A surface of exposed carboxylates, a few basic side chains and stretches of open backbone is an awkward thing to bind, because any polar group that loses its water needs a new partner. That was the problem posed here to an antibody Fv by a YcfA family protein from Bacteria candidate phyla. The structures and outcomes described were all computed, and none came from an experiment.

Target sequence: MKLPPSAKNITARRLISALKRDGFHLTTGRRGVLLFRHPDGRKVEVHFHHSGQTFPPKTLKAMIEDAAWTIEDLKRLKLIP

Starting Fv: VH: QVQLQESGPGLVAPSQSLSITCTVSGFSLTEVHINWVRQPPGKGLEWLGMILLNGKTNYNSALKSRLSISKDNSKSQVFLKMNSLHTDDTARYYCARSERLLLLYWGQGTTLTVSS VL: DIVLTQSPASLSASVGETVTITCRASGNIDTYFAWYQQKQGKSPQLLVYYASNLADGVPSRFSGSGSGTQYSLKINSLQPEDFGSYYCQHYYNLPWTFGGGTKLEIK

Co-folded model of the target and the binder:
């Protein structure tokens, strides 16, 4: 999946909020490592140091793929315009 | 029209392996999750596992060591494989489409009998 | 795994009666809960989702209710076409599990 340039601005705070809005719930959380699980079995690990952080492109792409999000999902979840 | 149809061997000996194919039409396997559910004769339903739209799989932990689910998006086919069959695996096997967590569309099922 | 205990296992009732089937979960499933009808020789059909929403085409004499760990399906004014088996199911987490079923027989 090719991410639009606007995706590089996704912060940890926004990503976590989007996961919760899409029905993922936190199952394990220690400082800097959160595991989100969806009732359909999807899992996303979010590794971050602070909530305003963005992510390297490869890391961001992996999390979006684990969430099984399309470009339309990113727009719906207000992660890109 | 959304349709799912299961096909399998019907009768298999114990200790052998099962392969059941779910052929779908009216939708793309890249947009939905496909589940496998079985029902022993005269008994209830057991969820076996699923393949997500992105190809990742989840299995019922009780059966995970014996199950494999895969798909071919271009052929509109989903495959259930199960090893080391027991007579307790005798059941009707269904594939069912889920989106937004709901099992709305089911195939008619195919019967597997495990017998000597 | 969350276990669904469905009761009764079987039920006989007359046309026009009201029946209730119950399902108890071994843990909170937060309304991630469904009811299915299965007529003999057929695949299951969704009746109710998210505990209380009727699936498309389901008659209004069916209703679902419940929260937390306790859920019910009610069928008002039972009709001859309502006989068959009923299954509860949760989809709160994996594995998704079903109740043991209720066989509804019309007198």
């Amino acid at each position: 999946m090719k991410l639009p340039p606007s995706a590089k601005n996704i912060t940890a705070r926004r990503l976590i909020s989007a996961l919760k809005r899409d029905g993922f719930h936190l199952t394990t959380g220690r400082r800097g490592v959160l595991l989100f699980r969806h009732p359909d079995g999807r899992k996303v690990e979010v590794h971050f140091h602070h909530s305003g952080q963005t992510f390297p492109p490869k890391t961001l792409k992996a999390m979006i793929e684990d969430a099984a999000w399309t470009i339309e999902d990113l727009k719906r979840l207000k992660l890109i315009p | 029209q959304v349709q799912l149809q299961e096909s399998g061997p019907g009768l298999v000996a114990p200790s052998q392996s099962l392969s059941i194919t779910c052929t779908v039409s009216g939708f793309s396997l890249t947009e939905v999750h496909i589940n496998w559910v079985r029902q022993p004769p005269g008994k209830g339903l057991e969820w076996l596992g699923m393949i997500l739209l992105n190809g990742k799989t989840n299995y019922n932990s009780a059966l995970k060591s014996r199950l494999s689910i895969s798909k071919d998006n271009s052929k509109s086919q989903v495959f259930l494989k199960m090893n080391s069959l027991h007579t307790d695996d005798t059941a009707r096997y269904y594939c069912a489409r889920s989106e937004r967590l709901l099992l709305l569309y089911w195939g008619q099922g195919t019967t597997l009998t495990v017998s000597s | 795994d969350i276990v669904l205990t469905q009761s009764p296992a079987s039920l006989s009732a007359s046309v026009g009666e009201t029946v209730t089937i119950t399902c108890r979960a071994s843990g909170n499933i937060d309304t991630y809960f469904a009811w299915y009808q299965q007529k003999q020789g057929k695949s299951p059909q969704l009746l109710v989702y998210y505990a209380s929403n009727l699936a498309d085409g389901v008659p209004s004499r069916f209703s679902g209710s419940g929260s937390g760990t306790q859920y019910s399906l009610k069928i008002n004014s039972l009709q001859p076409e309502d006989f068959g088996s009923y299954y509860c199911q949760h989809y709160y987490n994996l594995p998704w599990t079903f109740g043991g079923g209720t066989k509804l027989e019309i007198k």

Binder residues are marked HC or LC for the heavy or light chain, while unmarked residues belong to the target. Numbering runs sequentially along each chain and follows no antibody scheme. Each variant was made from the best design so far, called the parent, and compared with it.

The starting Fv gripped two neighbouring features. At the target's P39–D40–G41 loop, HC M50, HC L101, HC N58, LC Y32, LC L94 and LC W96 packed around the turn, with LC W96 hydrogen-bonded to the P39 backbone. Nearby, CDR-H2 reached a helix, where HC N54 bonded to the E65 backbone and HC K56 formed a salt bridge with D66. HC L52 lay against R42, and HC L53 against A68.

## HC L104→T and LC D30→R

Set against the parent, the variant carrying HC L104→T and LC D30→R was predicted to bind better. Neither position, in CDR-H3 and CDR-L1 respectively, touched the target consistently before or after, so contacts did not explain the gain. Replacing an acid with a base may have suited the site's carboxylates at a distance, but the two mutations were not separated. Both were carried forward.

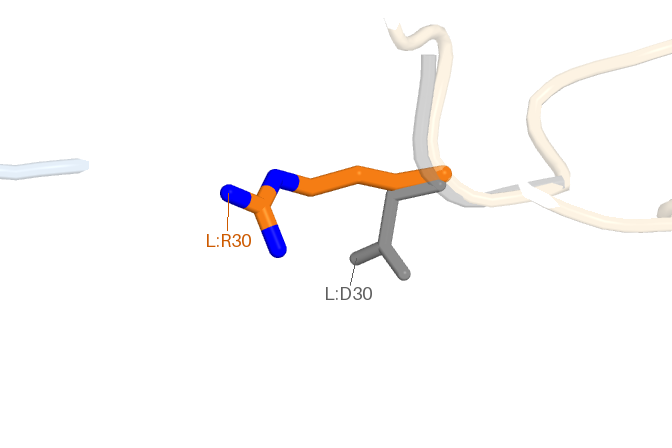
LC D30→R, with no target residue near enough to draw; in the close-ups, old side chains are gray, new ones orange and target residues blue. Dashes in these pictures mark polar contacts in a single prediction; only those that persist from model to model count as bonds in the text.

## HC N58→Y and HC L101→F

Once HC N58→Y and HC L101→F were introduced, expected binding fell sharply. In the parent, HC N58 hydrogen-bonded to the D40 backbone and lay against G41, while HC L101 in CDR-H3 covered H38, P39 and D40. The variant could not be placed reliably on the target. Two aromatic rings may have crowded the turn, though either could have been responsible.

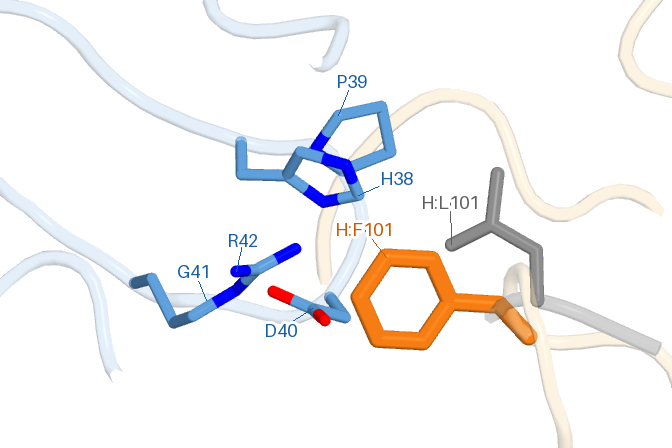
HC L101→F beside target H38, P39, D40, G41 and R42, with the variant laid onto the parent's pose.

## HC K56→E

What HC K56→E did to predicted binding was weaken it severely. The lysine had paired with D66, and with glutamate there no dependable binding mode emerged. Since this mutation came alone, the inference was fairly direct: reversing the charge removed a salt bridge and would have set one carboxylate against another.

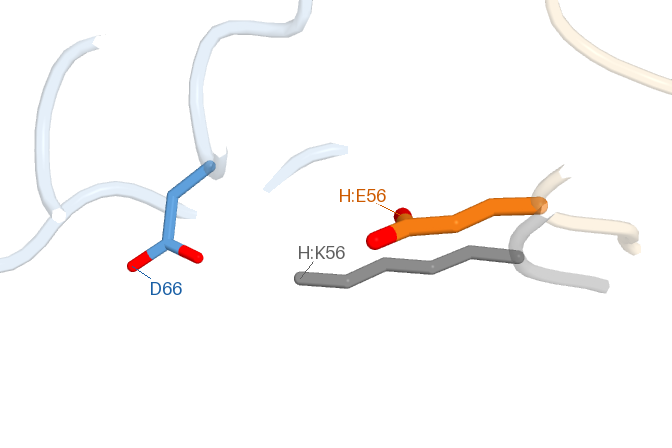
HC K56→E and target D66.

## HC L101→F and LC L94→F

With HC L101→F and LC L94→F installed, the Fv was modelled as a far poorer binder. These leucines had flanked the turn, LC L94 in CDR-L3 covering D40 and G41, and the variant found no convincing orientation. Phenylalanine is just as hydrophobic but larger and flatter, which suggested a problem of shape. HC L101→F had now appeared in two heavy losses, though never alone.

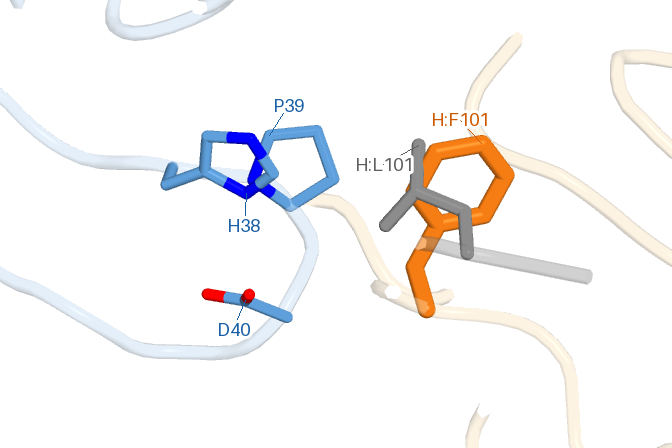
HC L101→F next to target H38, P39 and D40.

## LC Y91→L and LC Y92→H

Compared with the parent, the LC Y91→L and LC Y92→H variant showed superior computed binding. Both CDR-L3 positions only grazed P39 before and after, and LC H92 gave up the tyrosine's faint contact with H25. The clearer changes lay elsewhere: LC Y32 now packed against H25 and hydrogen-bonded to it, while HC H33 and HC L101 lost their packing on D40. The smaller side chains may have let CDR-L1 settle toward H25. The pair passed into the new parent.

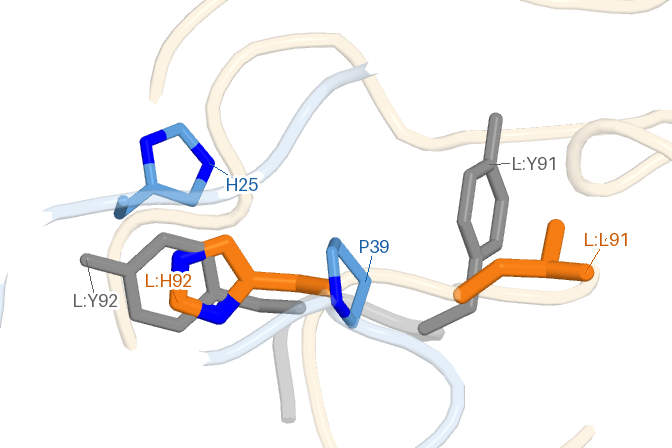
LC Y91→L and LC Y92→H near target H25 and P39.

## LC N93→S and LC L94→Y

After LC N93→S and LC L94→Y, binding was expected to decrease greatly. LC N93 had merely brushed P39, whereas LC L94 sat on D40 and G41, and the variant's position on the target was uncertain. Suspicion fell on the second aromatic tried at LC 94, although this pairing could not establish it.

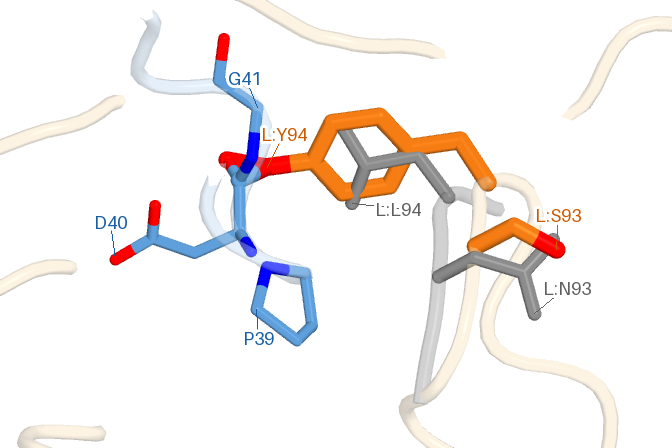
LC N93→S and LC L94→Y beside target P39, D40 and G41.

## LC Y32→T and LC L91→M

The predicted effect of LC Y32→T with LC L91→M was to weaken binding. LC Y32 had bonded to H25 and packed against both H25 and P39, and threonine kept none of this. LC M91 grazed P39 much as leucine had, and HC L101 regained its packing on D40. The lost tyrosine was the likelier cause, since a short side chain cannot span the imidazole and proline rings.

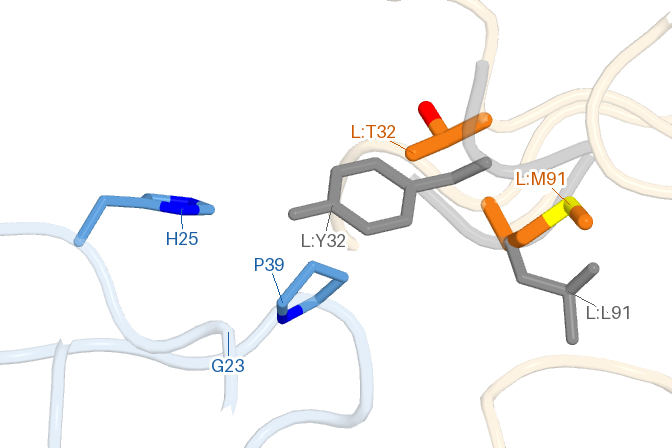
LC Y32→T and LC L91→M with target G23, H25 and P39.

## HC L103→M

With HC L103→M in place, the Fv was predicted to be a roughly equivalent binder. Neither side chain at this CDR-H3 position made lasting contact with the target, so exchanging similar hydrophobic residues presumably changed little. The parent kept its leucine.

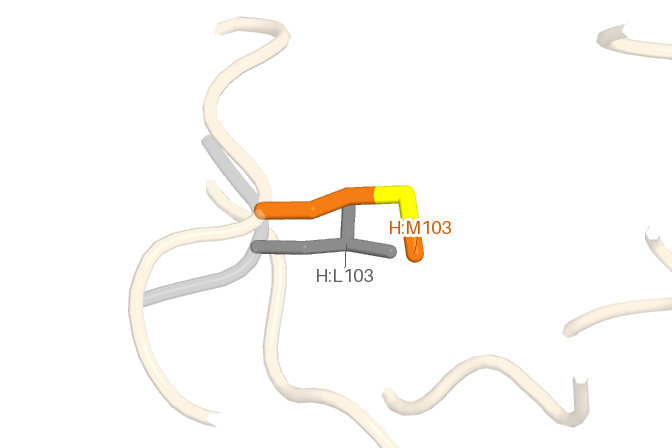
HC L103→M, with no target residue close enough to be shown.

## HC N58→R and LC R30→S

Against the parent, the variant with HC N58→R and LC R30→S had inferior modelled binding. HC R58 traded the backbone hydrogen bond at D40 for one at G41, on which it also packed. LC R30 had by now come to pack against H25 and bond to it; serine did neither, and LC Y32 lost its hold on H25 too. A close approach of like charges, HC R100 and R76, also disappeared. Releasing H25 plausibly outweighed that relief, though the shifted bond at HC 58 may have contributed.

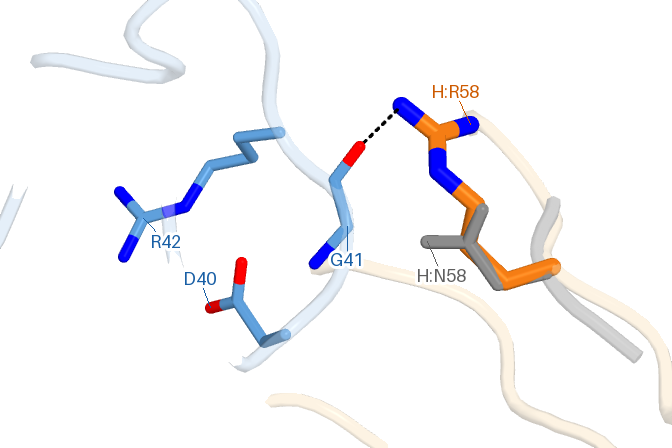
HC N58→R alongside target D40, G41 and R42.

## LC L94→Y

Once LC L94→Y was considered alone, expected binding dropped steeply. The leucine's fit over D40 and G41 gave way to a complex that could not be modelled with confidence. This mutation was therefore enough to account for the earlier loss alongside LC N93→S. Together with the phenylalanine variant, it suggested that the space against this turn was too tight for a ring.

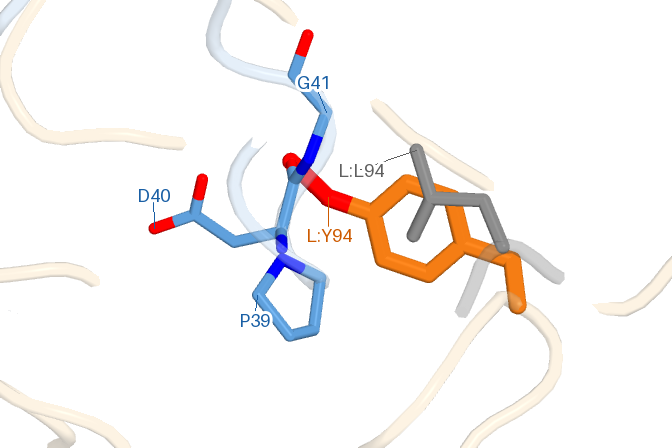
LC L94→Y against target P39, D40 and G41.

## HC T30→V and HC N54→K

What HC T30→V and HC N54→K did was greatly reduce predicted binding. HC V30, in CDR-H1, lost only a glancing contact with T70. HC K54 lost the hydrogen bond to the E65 backbone and scarcely reached E65 or A68, while LC W96 gained packing on P39. Lysine might seem a natural partner for a glutamate, but asparagine had been reading the main chain, and no salt bridge replaced that bond. This was probably the larger cost.

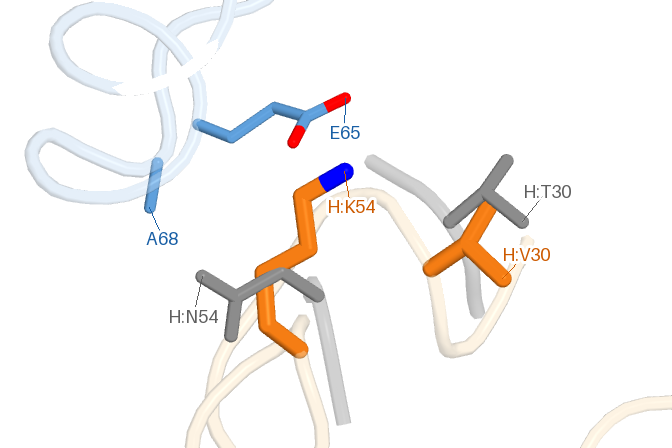
HC T30→V and HC N54→K, shown with target E65 and A68.

## HC L53→M and HC N54→F

With HC L53→M and HC N54→F installed, the Fv was computed to be a poorer binder. HC M53 rested on A68 as leucine had. HC F54 spread across E65, A68 and W69, but could not donate a hydrogen bond to the E65 backbone. Broader packing apparently did not repay the missing bond, in keeping with the lysine variant, although both came with a second mutation.

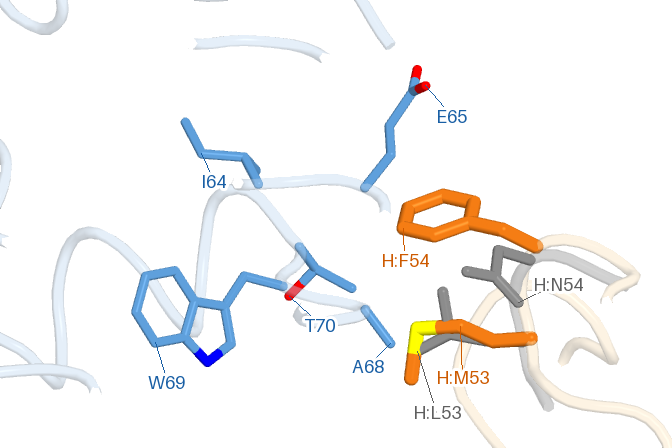
HC L53→M and HC N54→F near target I64, E65, A68, W69 and T70.

## HC L53→G and HC L101→I

Set beside the parent, the HC L53→G and HC L101→I variant was predicted to bind less well. Glycine gave up the contact with A68. HC I101 covered P39 and D40 instead of H38 and P39, and HC H33 returned to packing on D40. The cost could have come from the uncovered A68, a more flexible CDR-H2 or the altered fit of a β-branched side chain at the turn.

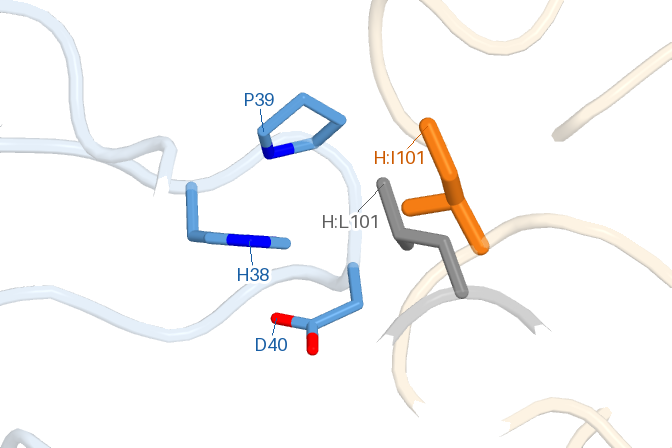
HC L101→I with target H38, P39 and D40.

## HC H33→F

With HC H33→F considered, binding was expected to increase. The CDR-H1 histidine had only skimmed D40 and R42, whereas phenylalanine packed against R42 and A68. A slightly larger, nonpolar ring probably filled space left open, and an arginine's long, flat side chain makes a good surface for an aromatic. This variant became the parent.

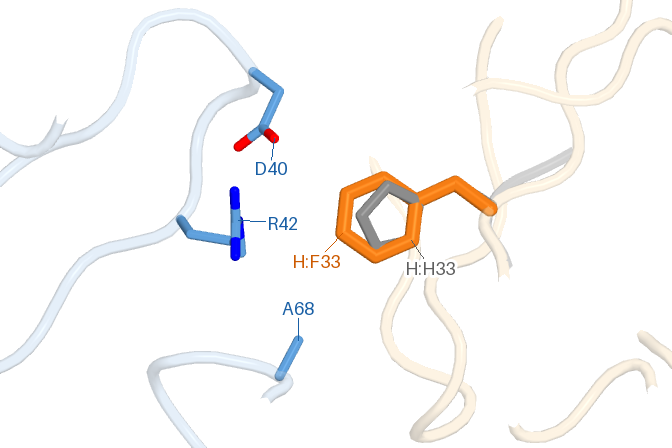
HC H33→F among target D40, R42 and A68.

## HC L53→N

What HC L53→N did to modelled binding was strengthen it substantially. Leucine had simply leaned on A68; asparagine hydrogen-bonded to its backbone, and the adjacent HC N54 gained packing on the same residue. The amide seems to have satisfied a main-chain group that leucine, methionine and glycine could offer no side-chain partner. The mutation was kept.

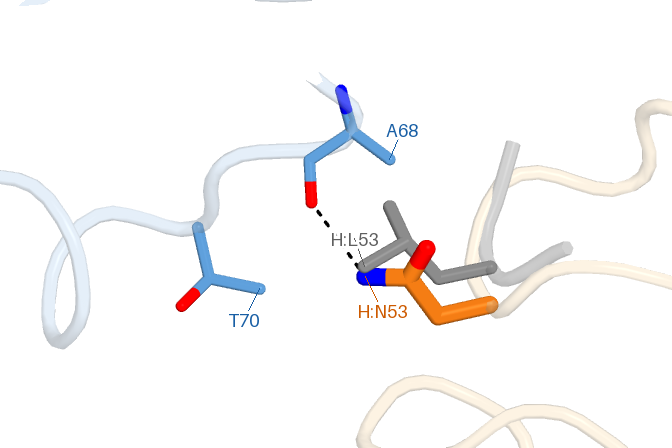
HC L53→N beside target A68 and T70.

## What the target wanted

The best design carried HC H33→F, HC L53→N, HC L104→T, LC D30→R, LC Y91→L and LC Y92→H. It had a confidently modelled interface and far better predicted binding than the starting Fv.

Final Fv: VH: QVQLQESGPGLVAPSQSLSITCTVSGFSLTEVFINWVRQPPGKGLEWLGMILNNGKTNYNSALKSRLSISKDNSKSQVFLKMNSLHTDDTARYYCARSERLLLTYWGQGTTLTVSS VL: DIVLTQSPASLSASVGETVTITCRASGNIRTYFAWYQQKQGKSPQLLVYYASNLADGVPSRFSGSGSGTQYSLKINSLQPEDFGSYYCQHLHNLPWTFGGGTKLEIK

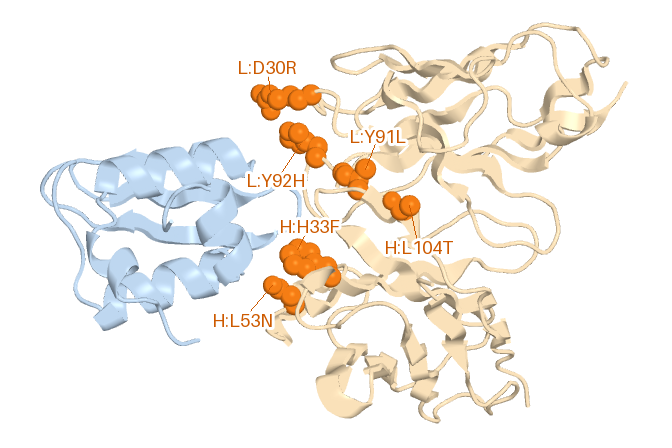
The whole final complex, with the target pale blue, the binder pale orange and side chains that differ from the start as orange spheres.

Along the helix and its end, the predictions favored short amides at HC 53 and HC 54, bonded to the backbone of A68 and E65, with HC K56 supplying a positive charge for D66. Beside them they favored a nonpolar ring at HC 33, which in the final complex lay on D40 and R42, next to the unchanged HC M50 and HC L52.

At the P39–G41 turn, they favored keeping leucines at LC 94 and HC 101, along with the backbone bonds from HC N58 and LC W96. At the edge, they favored LC Y32 bridging H25 and P39, together with the smaller residues at LC 91 and LC 92. HC R100 remained close to R76, a like-charge contact whose cost was never tested directly.

The clearest things to avoid were an acid facing D66 and a tyrosine at LC 94. On evidence from paired mutations only, the predictions also disfavored other new rings against the turn, short side chains at the LC positions facing H25, and exchanging the backbone bond at HC 54 for charge or bulk.